# Mutational analysis of a minibinder against a bacterial molybdenum cofactor biosynthesis protein

The target was a bacterial molybdenum cofactor biosynthesis protein.

Target sequence: MKNLHIEWKHYEKDGTTCERCGDTGQSLKQAVEKLRGELAGRNIGLTFTETILSEQDIPVSNSILFNGAPLETLIPGAKTSENHCRSCSELTGRETRCRTVEVGNALYEALPEALIRQAALQALGLQAALPVLDEPAEACCSSCA

Starting binder sequence: NLEATKNYEGDSFIYYVFWRKDGTVLIIDDETGEEFIIPSSLWMDFILEHGRYQYRLRRLRRQ

Predicted complex (target, then binder):
């Protein structure tokens, strides 16, 4: 039986996480809720692990692994970087840089649900089912009929 | 259904989450068998908060 294990690693100080990690957590919640139903229909088990990191591990904070594979290895053209993080700087009390993910020209300080879902499906070999998610968001159709 | 684990360095806290048709989840603490019924939108926040509480209790008992 196939299984998907998702691990989210993030920094937390005294029960408080930074804004980026909080936003990623909401994206993960949405992705896990949808994946749970979809994977059950395909007889694929799902487990989720949240791993709290200490301050010294901030450079790898907000990492998501899928069956041990980092998200950036599952998304074509993705790479990691870092930039100044106001929210983590407030938590640590000093200048703090947080991990980011870049995909082409897109910079992600927090990971969106669609990217998480894409990585999950890639880890399971199911990515061909989601080519439509690459379409850029557009304003509602104007009266250009 | 979901098996969700909260890891604090050296400790793991395991929960079973069951989505119900009424918009709630049943969460079962694997260690104690305690059951919780909460709105489904809060399942992740609940596990985070409850796991932290259990971690603090384990740490104090080790003192």
């Amino acid at each position: 039986m196939k299984n998907l294990h998702i691990e989210w690693k993030h920094y937390e100080k005294d029960g408080t996480t930074c804004e980026r990690c909080g936003d990623t957590g909401q994206s993960l919640k949405q992705a896990v809720e949808k994946l749970r139903g979809e994977l059950a229909g395909r007889n694929i088990g799902l487990t989720f692990t949240e791993t709290i990191l200490s301050e010294q591990d901030i450079p790898v904070s907000n990492s998501i692994l899928f069956n041990g594979a980092p998200l950036e290895t599952l998304i074509p053209g993705a790479k990691t970087s870092e930039n100044h993080c106001r929210s983590c700087s407030e938590l640590t009390g000093r200048e703090t840089r947080c991990r980011t993910v870049e995909v082409g020209n897109a910079l992600y300080e927090a990971l969106p649900e669609a990217l998480i879902r894409q990585a999950a499906l890639q880890a399971l070999g199911l990515q061909a089912a989601l080519p439509v998610l690459d379409e850029p968001a557009e304003a509602c159709c104007s009266s250009c009929a | 259904n979901l098996e969700a684990t909260k890891n604090y360095e050296g400790d793991s806290f395991i929960y079973y989450v069951f989505w119900r048709k009424d918009g709630t989840v049943l969460i079962i603490d694997d260690e104690t068998g305690e059951e919780f019924i909460i709105p489904s939108s809060l399942w992740m926040d609940f596990i985070l908060e409850h796991g932290r509480y259990q971690y603090r209790l384990r740490r104090l008992r080790r003192q």

All structures and effects on binding described here were computed, and none was tested by experiment.

(1) The L2S/W19E variant was predicted to bind far worse than the starting binder, which remained the parent sequence. In the binder, Leu2 of strand 1 had rested against target Val32, Leu46, Thr47 and Phe48, and Trp19 of strand 2 against target Glu33 and Arg36. The variant could not be placed reliably on the target. Exchanging two hydrophobic side chains for smaller polar ones probably removed useful packing, although this round did not separate their effects.

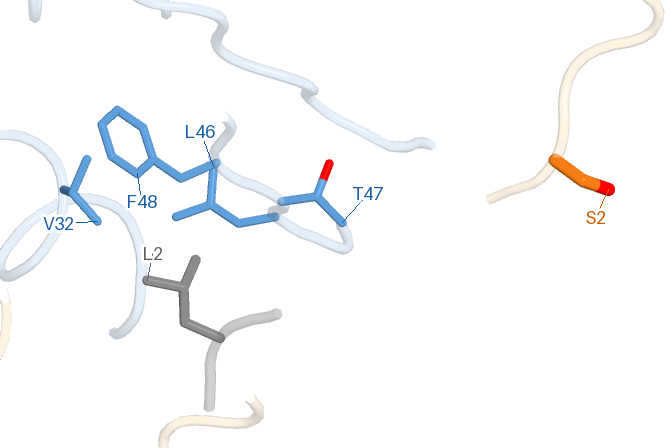
L2S overlaid on the parent pose, with the old side chain in gray, the new one in orange and target Val32, Leu46, Thr47 and Phe48 in blue. Here and below, any dashes link polar atoms that lie close in one sampled model; the text follows the consensus of the predictions, so the two can differ.

(2) The strand 1 mutation E3T left predicted binding about as it was and was not retained. Binder Glu3 and Thr3 both paired with target Phe48 through backbone hydrogen bonding, which may explain why the side chain mattered little. Elsewhere, binder Lys6 lost its salt bridge to target Glu50, and binder Trp19 its contact with target Glu33, at no evident cost.

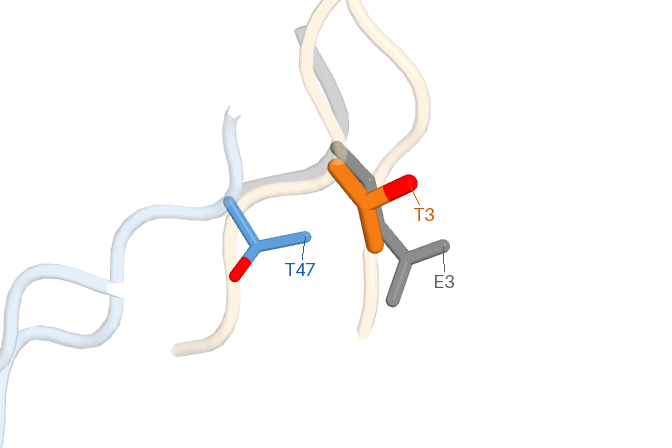
E3T beside target Thr47.

(3) In the W43Y variant, the modeled interaction with the target was greatly weakened. Trp43, in binder helix 1, had lain against target Lys29, Val32, Glu33 and Phe48 and formed a hydrogen bond to Glu33. Tyrosine gave no dependable binding mode and was rejected. Although also an aromatic hydrogen-bond donor, it has a smaller ring and a differently placed donor, and presumably could not fill both roles.

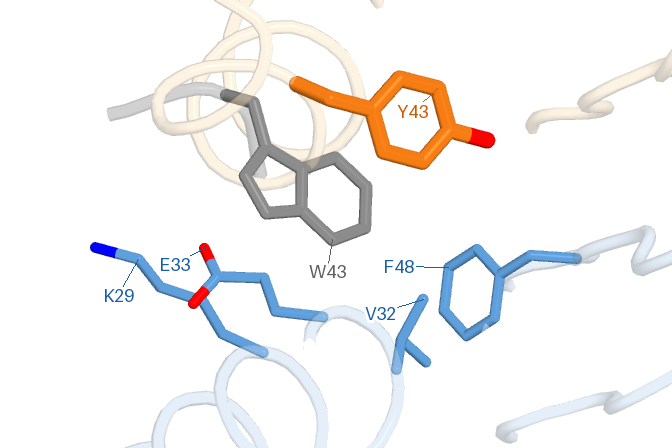
W43Y with target Lys29, Val32, Glu33 and Phe48.

(4) Predicted affinity after E3T/I14T was essentially unchanged, and the parent sequence was kept. Binder Thr3 again preserved the backbone pairing with target Phe48, while position 14, in strand 2, made no consistent target contact as either residue. Binder Lys6 lost both its packing and its salt bridge with target Glu50, a further suggestion that this charge pair contributed little.

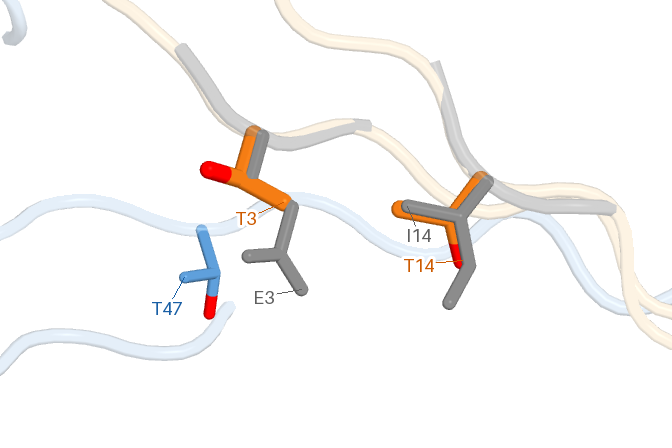
E3T/I14T, shown with target Thr47.

(5) W19Q, compared with the parent sequence, was predicted to reduce affinity sharply and was discarded. The binder's tryptophan had covered Glu33 and Arg36 on a helical stretch of the target; with glutamine, the arrangement of the complex was uncertain. A broad indole ring can lie along the aliphatic portions of charged side chains, a role that a small, flexible amide probably could not reproduce.

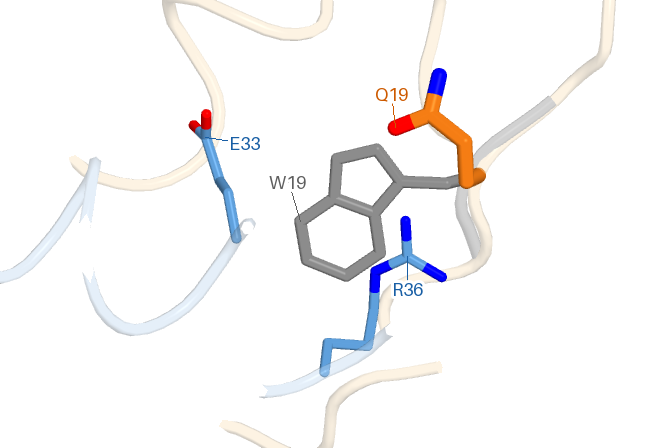
W19Q overlaid on the parent pose, with target Glu33 and Arg36.

(6) W19E produced far looser computed binding than the parent sequence. Binder Glu19 lay against target Arg36 and formed a salt bridge with it, but the Glu33 contact disappeared and the binder shifted. Binder Met44 gained contact with target Val32, and binder Asp45 packing and a salt bridge with target Lys29. Meanwhile, binder Leu2 parted from Val32, and binder Ser41 and Trp43 lost their interactions with Lys29. The new charge pairs apparently did not compensate, and Trp19 was kept.

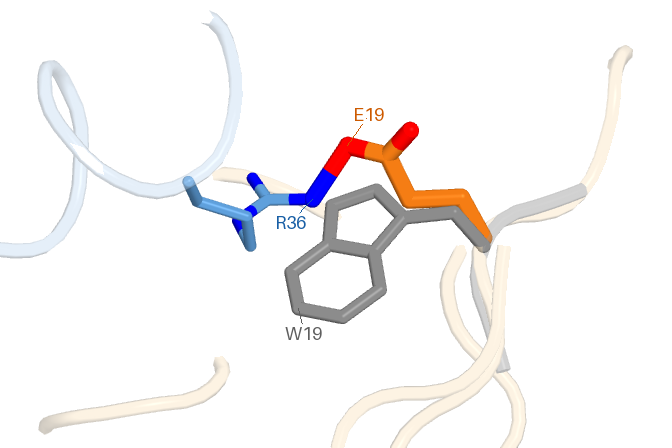
W19E beside target Arg36, with the parent binder overlaid on the new pose.

(7) The L2W variant was expected to bind the target far worse and was set aside. Binder Leu2 had fitted between helical Val32 and strand residues Leu46, Thr47 and Phe48 of the target, whereas tryptophan yielded no well-defined complex. Hydrophobicity alone thus seemed insufficient, and the indole was probably too bulky for this space.

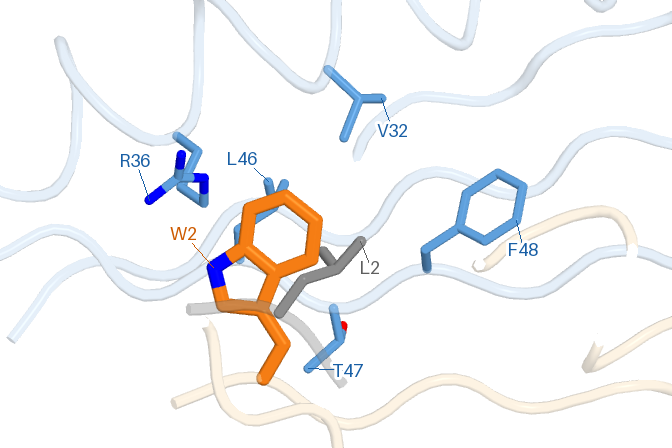
L2W with target Val32, Arg36, Leu46, Thr47 and Phe48.

(8) The paired strand 1 mutations K6H/N7Q greatly weakened predicted binding and were not retained. Binder Lys6 had contacted target Glu50 and Ile52, with a salt bridge to the former. Binder Asn7 had paired with the backbone of both residues while touching and hydrogen bonding to target Thr51. No trustworthy pose emerged for the variant. The longer glutamine may have upset the fit at Thr51, but neither mutation was tested alone.

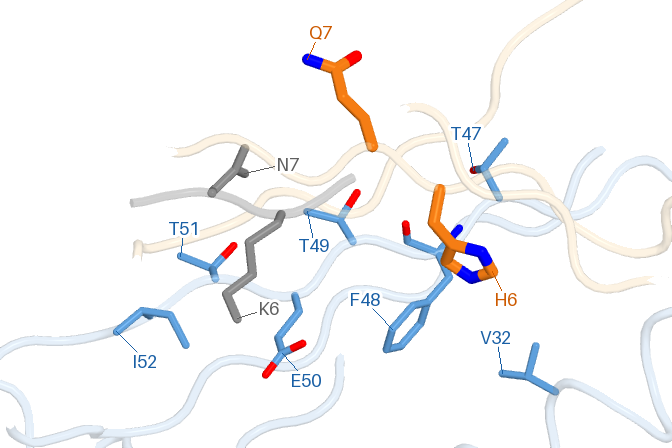
K6H/N7Q overlaid on the parent pose, with target residues including Thr49, Glu50, Thr51 and Ile52.

(9) In the A4V variant, the predicted interaction was strengthened, and this variant became the parent sequence. Position 4, in binder strand 1, only grazed target Phe48 before and after. Binder Lys6 lost its salt bridge to target Glu50, and binder Trp19 its contact with target Glu33, so the contacts did not explain the gain. Valine favors β-structure more than alanine does and may have steadied the pairing strand.

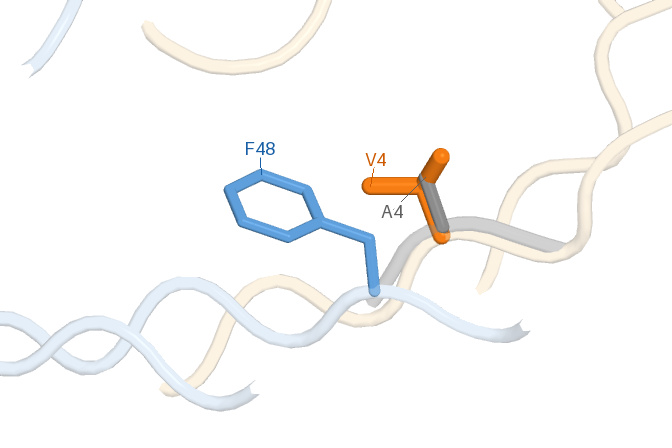
A4V beside target Phe48.

(10) Computed affinity after V4I was greatly reduced, so Val4 stayed. Binder Ile4 made fuller contact with target Phe48 than valine had, but the binder moved, separating its Leu2 from target Val32 and its Glu3 from target Thr47. Because isoleucine also favors strands, size was the likelier cause: there appeared to be room for alanine or valine, but not for an additional carbon.

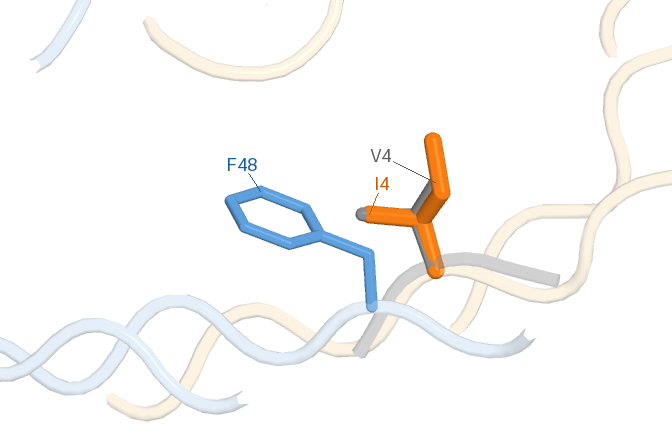
V4I beside target Phe48.

(11) N1W/T5S, relative to the parent sequence, was predicted to lower affinity greatly and was rejected. The binder's N-terminal residue only brushed target Arg36 in either form. Binder Ser5 kept threonine's backbone hydrogen bonds to target Phe48 and Glu50 and its contact with Thr49. Binder Trp43 did lose its packing against Phe48, but the contacts at the mutated sites offered no explanation, and the decline could not be assigned to either mutation.

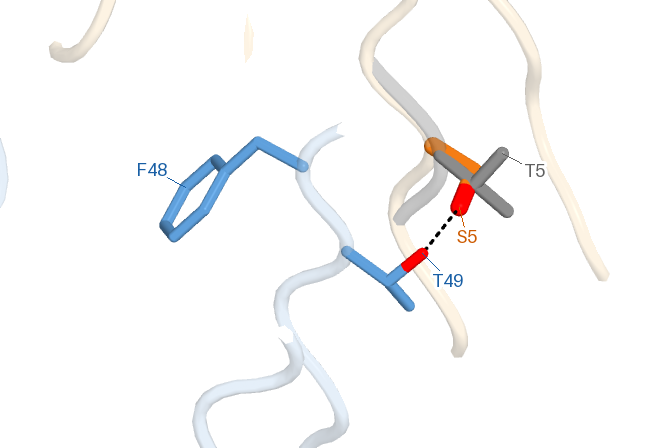
T5S with target Phe48 and Thr49.

(12) T5I produced modeled binding roughly equivalent to that of the parent sequence and was not adopted. Binder Ile5 preserved the backbone pairing and the contact with target Thr49, and also reached Thr47. Binder Glu3 gained hydrogen bonds to target Thr47 and the Leu46 backbone, while binder Leu2 lost contact with Thr47. Another β-branched residue thus seemed to suit the strand, although the added contacts brought no net benefit.

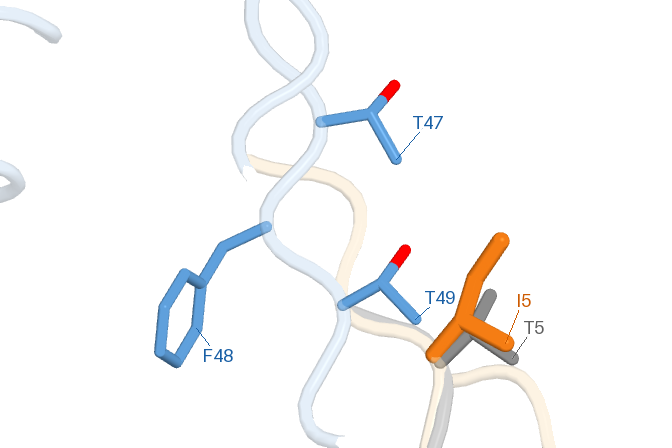
T5I with target Thr47, Phe48 and Thr49.

(13) The L48R variant was predicted to bind the target better, and the mutation joined A4V in the parent sequence. Leu48, in binder helix 1, had made only marginal contact with target Glu12, Glu50 and Ile52. Arginine formed salt bridges with both glutamates. A long cationic side chain plausibly suited this acidic patch better than leucine, which could offer the carboxylates no polar partner.

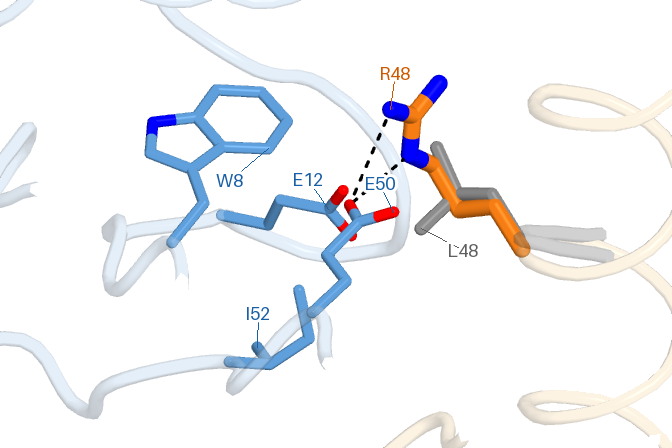
L48R with target Trp8, Glu12, Glu50 and Ile52.

(14) The double mutation K6Y/E35T strengthened predicted binding, and both changes were carried forward. Binder Tyr6 lay against target Glu50 and Ile52, as lysine had, while position 35, in binder strand 4, had no persistent target contact before or after. The aromatic ring may have offered a broader packing surface, or threonine may have stabilized its own strand. Neither mutation was isolated, so the gain belonged to the pair.

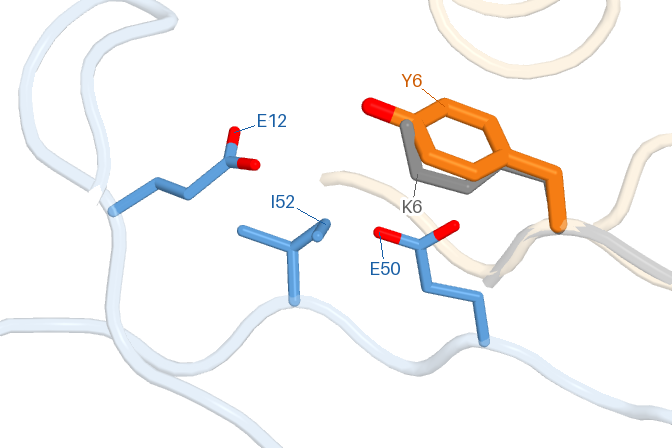
K6Y with target Glu12, Glu50 and Ile52.

(15) In the T5R variant, the computed interaction was approximately preserved, and Thr5 was kept. Binder Arg5 made the same backbone hydrogen bonds to target Phe48 and Glu50 and still rested on Thr49. Together with T5I, this suggested that the position acted mainly through its backbone and could accept quite different side chains, though the effect of serine remained unresolved.

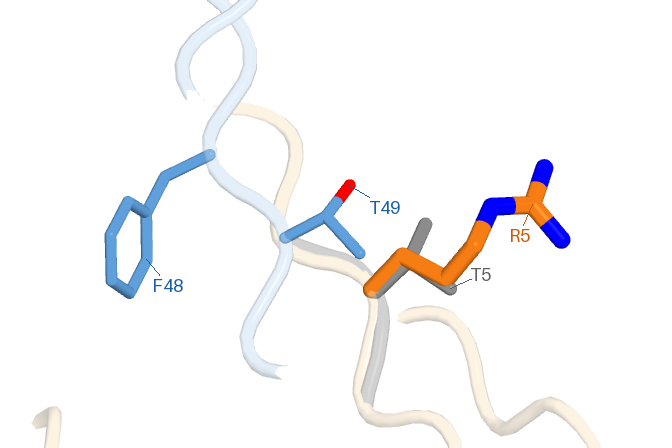
T5R with target Phe48 and Thr49.

(16) Expected affinity after R48V was about unchanged, and Arg48 remained in the parent sequence. Binder Val48 lacked the salt bridges to target Glu12 and Glu50 and scarcely reached the latter. Those bridges therefore appeared dispensable in this background. The gain in round 13 may have come partly from removing leucine, or K6Y/E35T may have lessened the value of arginine; the contacts did not settle this.

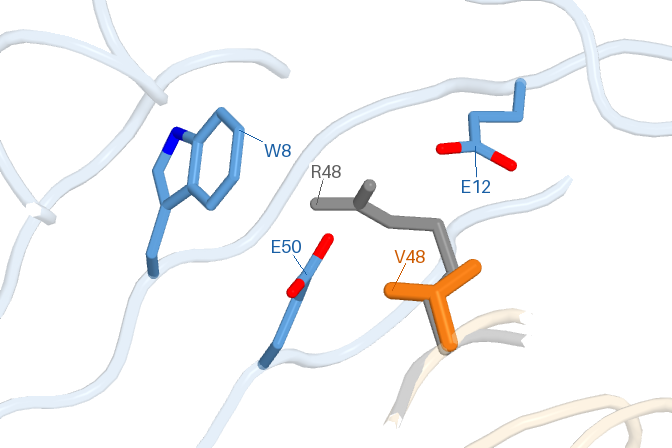
R48V with target Trp8, Glu12 and Glu50.

(17) W19K, compared with the parent sequence, was predicted to reduce affinity and was dropped. Whereas binder Trp19 had covered target Glu33 and Arg36, lysine made only glancing contact with Arg36. The backbone of binder Val17 gained a hydrogen bond to Arg36, and binder Trp43 lost its packing against Glu33. Since neutral, acidic and basic replacements all fared worse, loss of the ring was a likelier explanation than charge.

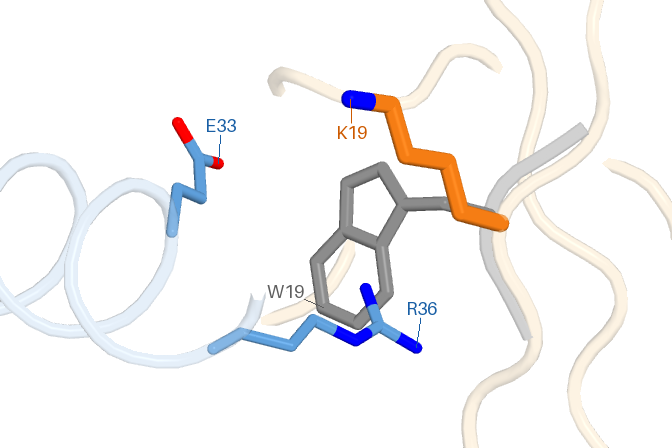
W19K with target Glu33 and Arg36.

(18) L2Y produced much looser predicted binding than the parent sequence and was not retained. Binder Leu2 had contacted target Val32, Leu46 and Thr47; tyrosine kept the first two and exchanged Thr47 for Phe48. This modest change did not by itself explain so large a decline. As with tryptophan, a rigid aromatic ring may have fitted poorly between the target's helix and strand.

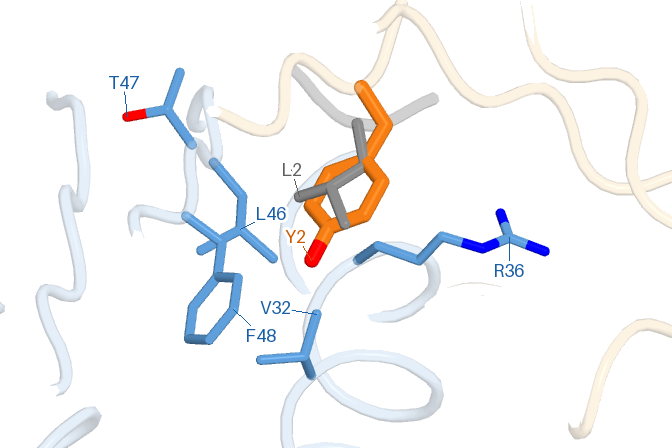
L2Y with target Val32, Arg36, Leu46, Thr47 and Phe48.

(19) The L2Y/R48E variant was predicted to bind the target far worse, and the parent sequence stood. No reliable complex was obtained to compare with the packing of binder Leu2 or the salt bridges of binder Arg48. Glutamate might have been repelled by target Glu12 and Glu50, but L2Y alone had already caused a large decline, leaving the effect of R48E unknown.

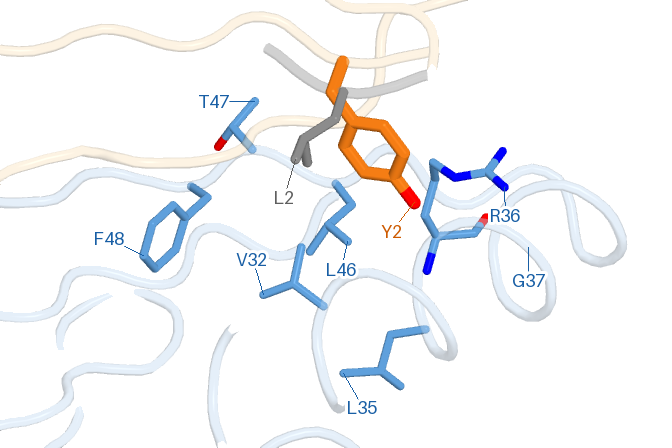
L2Y overlaid on the parent pose, with target residues including Val32, Leu46, Thr47 and Phe48.

The best design overall carried A4V/K6Y/E35T/L48R. It was predicted to bind far better than the starting binder, and its interface was modeled with confidence.

Final binder sequence: NLEVTYNYEGDSFIYYVFWRKDGTVLIIDDETGETFIIPSSLWMDFIREHGRYQYRLRRLRRQ

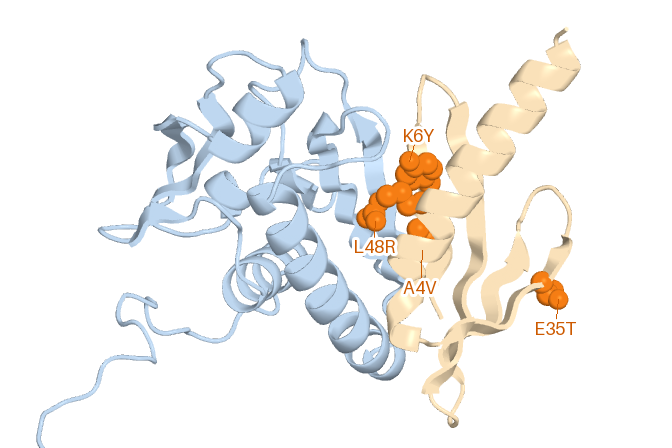
The final complex, with the target in pale blue, the binder in pale orange and the side chains that differ from the start as orange spheres.

Taken together, the predictions favored a binder that paired one strand with the target's Leu46–Ile52 strand while covering the neighboring helix. Binder positions 3, 5 and 7 supplied backbone hydrogen bonds to target Phe48, Glu50 and Ile52. Position 3 tolerated threonine and position 5 isoleucine or arginine, while valine was preferred at position 4. Binder Asn7 also hydrogen bonded to target Thr51, and binder Tyr6, favored together with Thr35, joined Tyr8 against target Ile52.

The clearest side-chain preferences in the binder were for a medium-sized aliphatic residue, leucine, at position 2 against target Val32 and Leu46; tryptophan at position 19 across target Glu33 and Arg36; and tryptophan at position 43 against target Lys29, Val32 and Phe48, with a hydrogen bond to Glu33. Binder Ser41 and Met44 also contacted this helix but were never varied. Binder Arg48 and Arg52 complemented the acidic patch formed by target Glu12 and Glu50, although valine served about equally at position 48.

The predictions disfavored aromatic residues at binder position 2, isoleucine at position 4, polar or charged replacements for Trp19, tyrosine in place of Trp43, and the combinations K6H/N7Q and N1W/T5S. In general, they favored preserving strand pairing and closely fitted hydrophobic packing over adding salt bridges at their expense.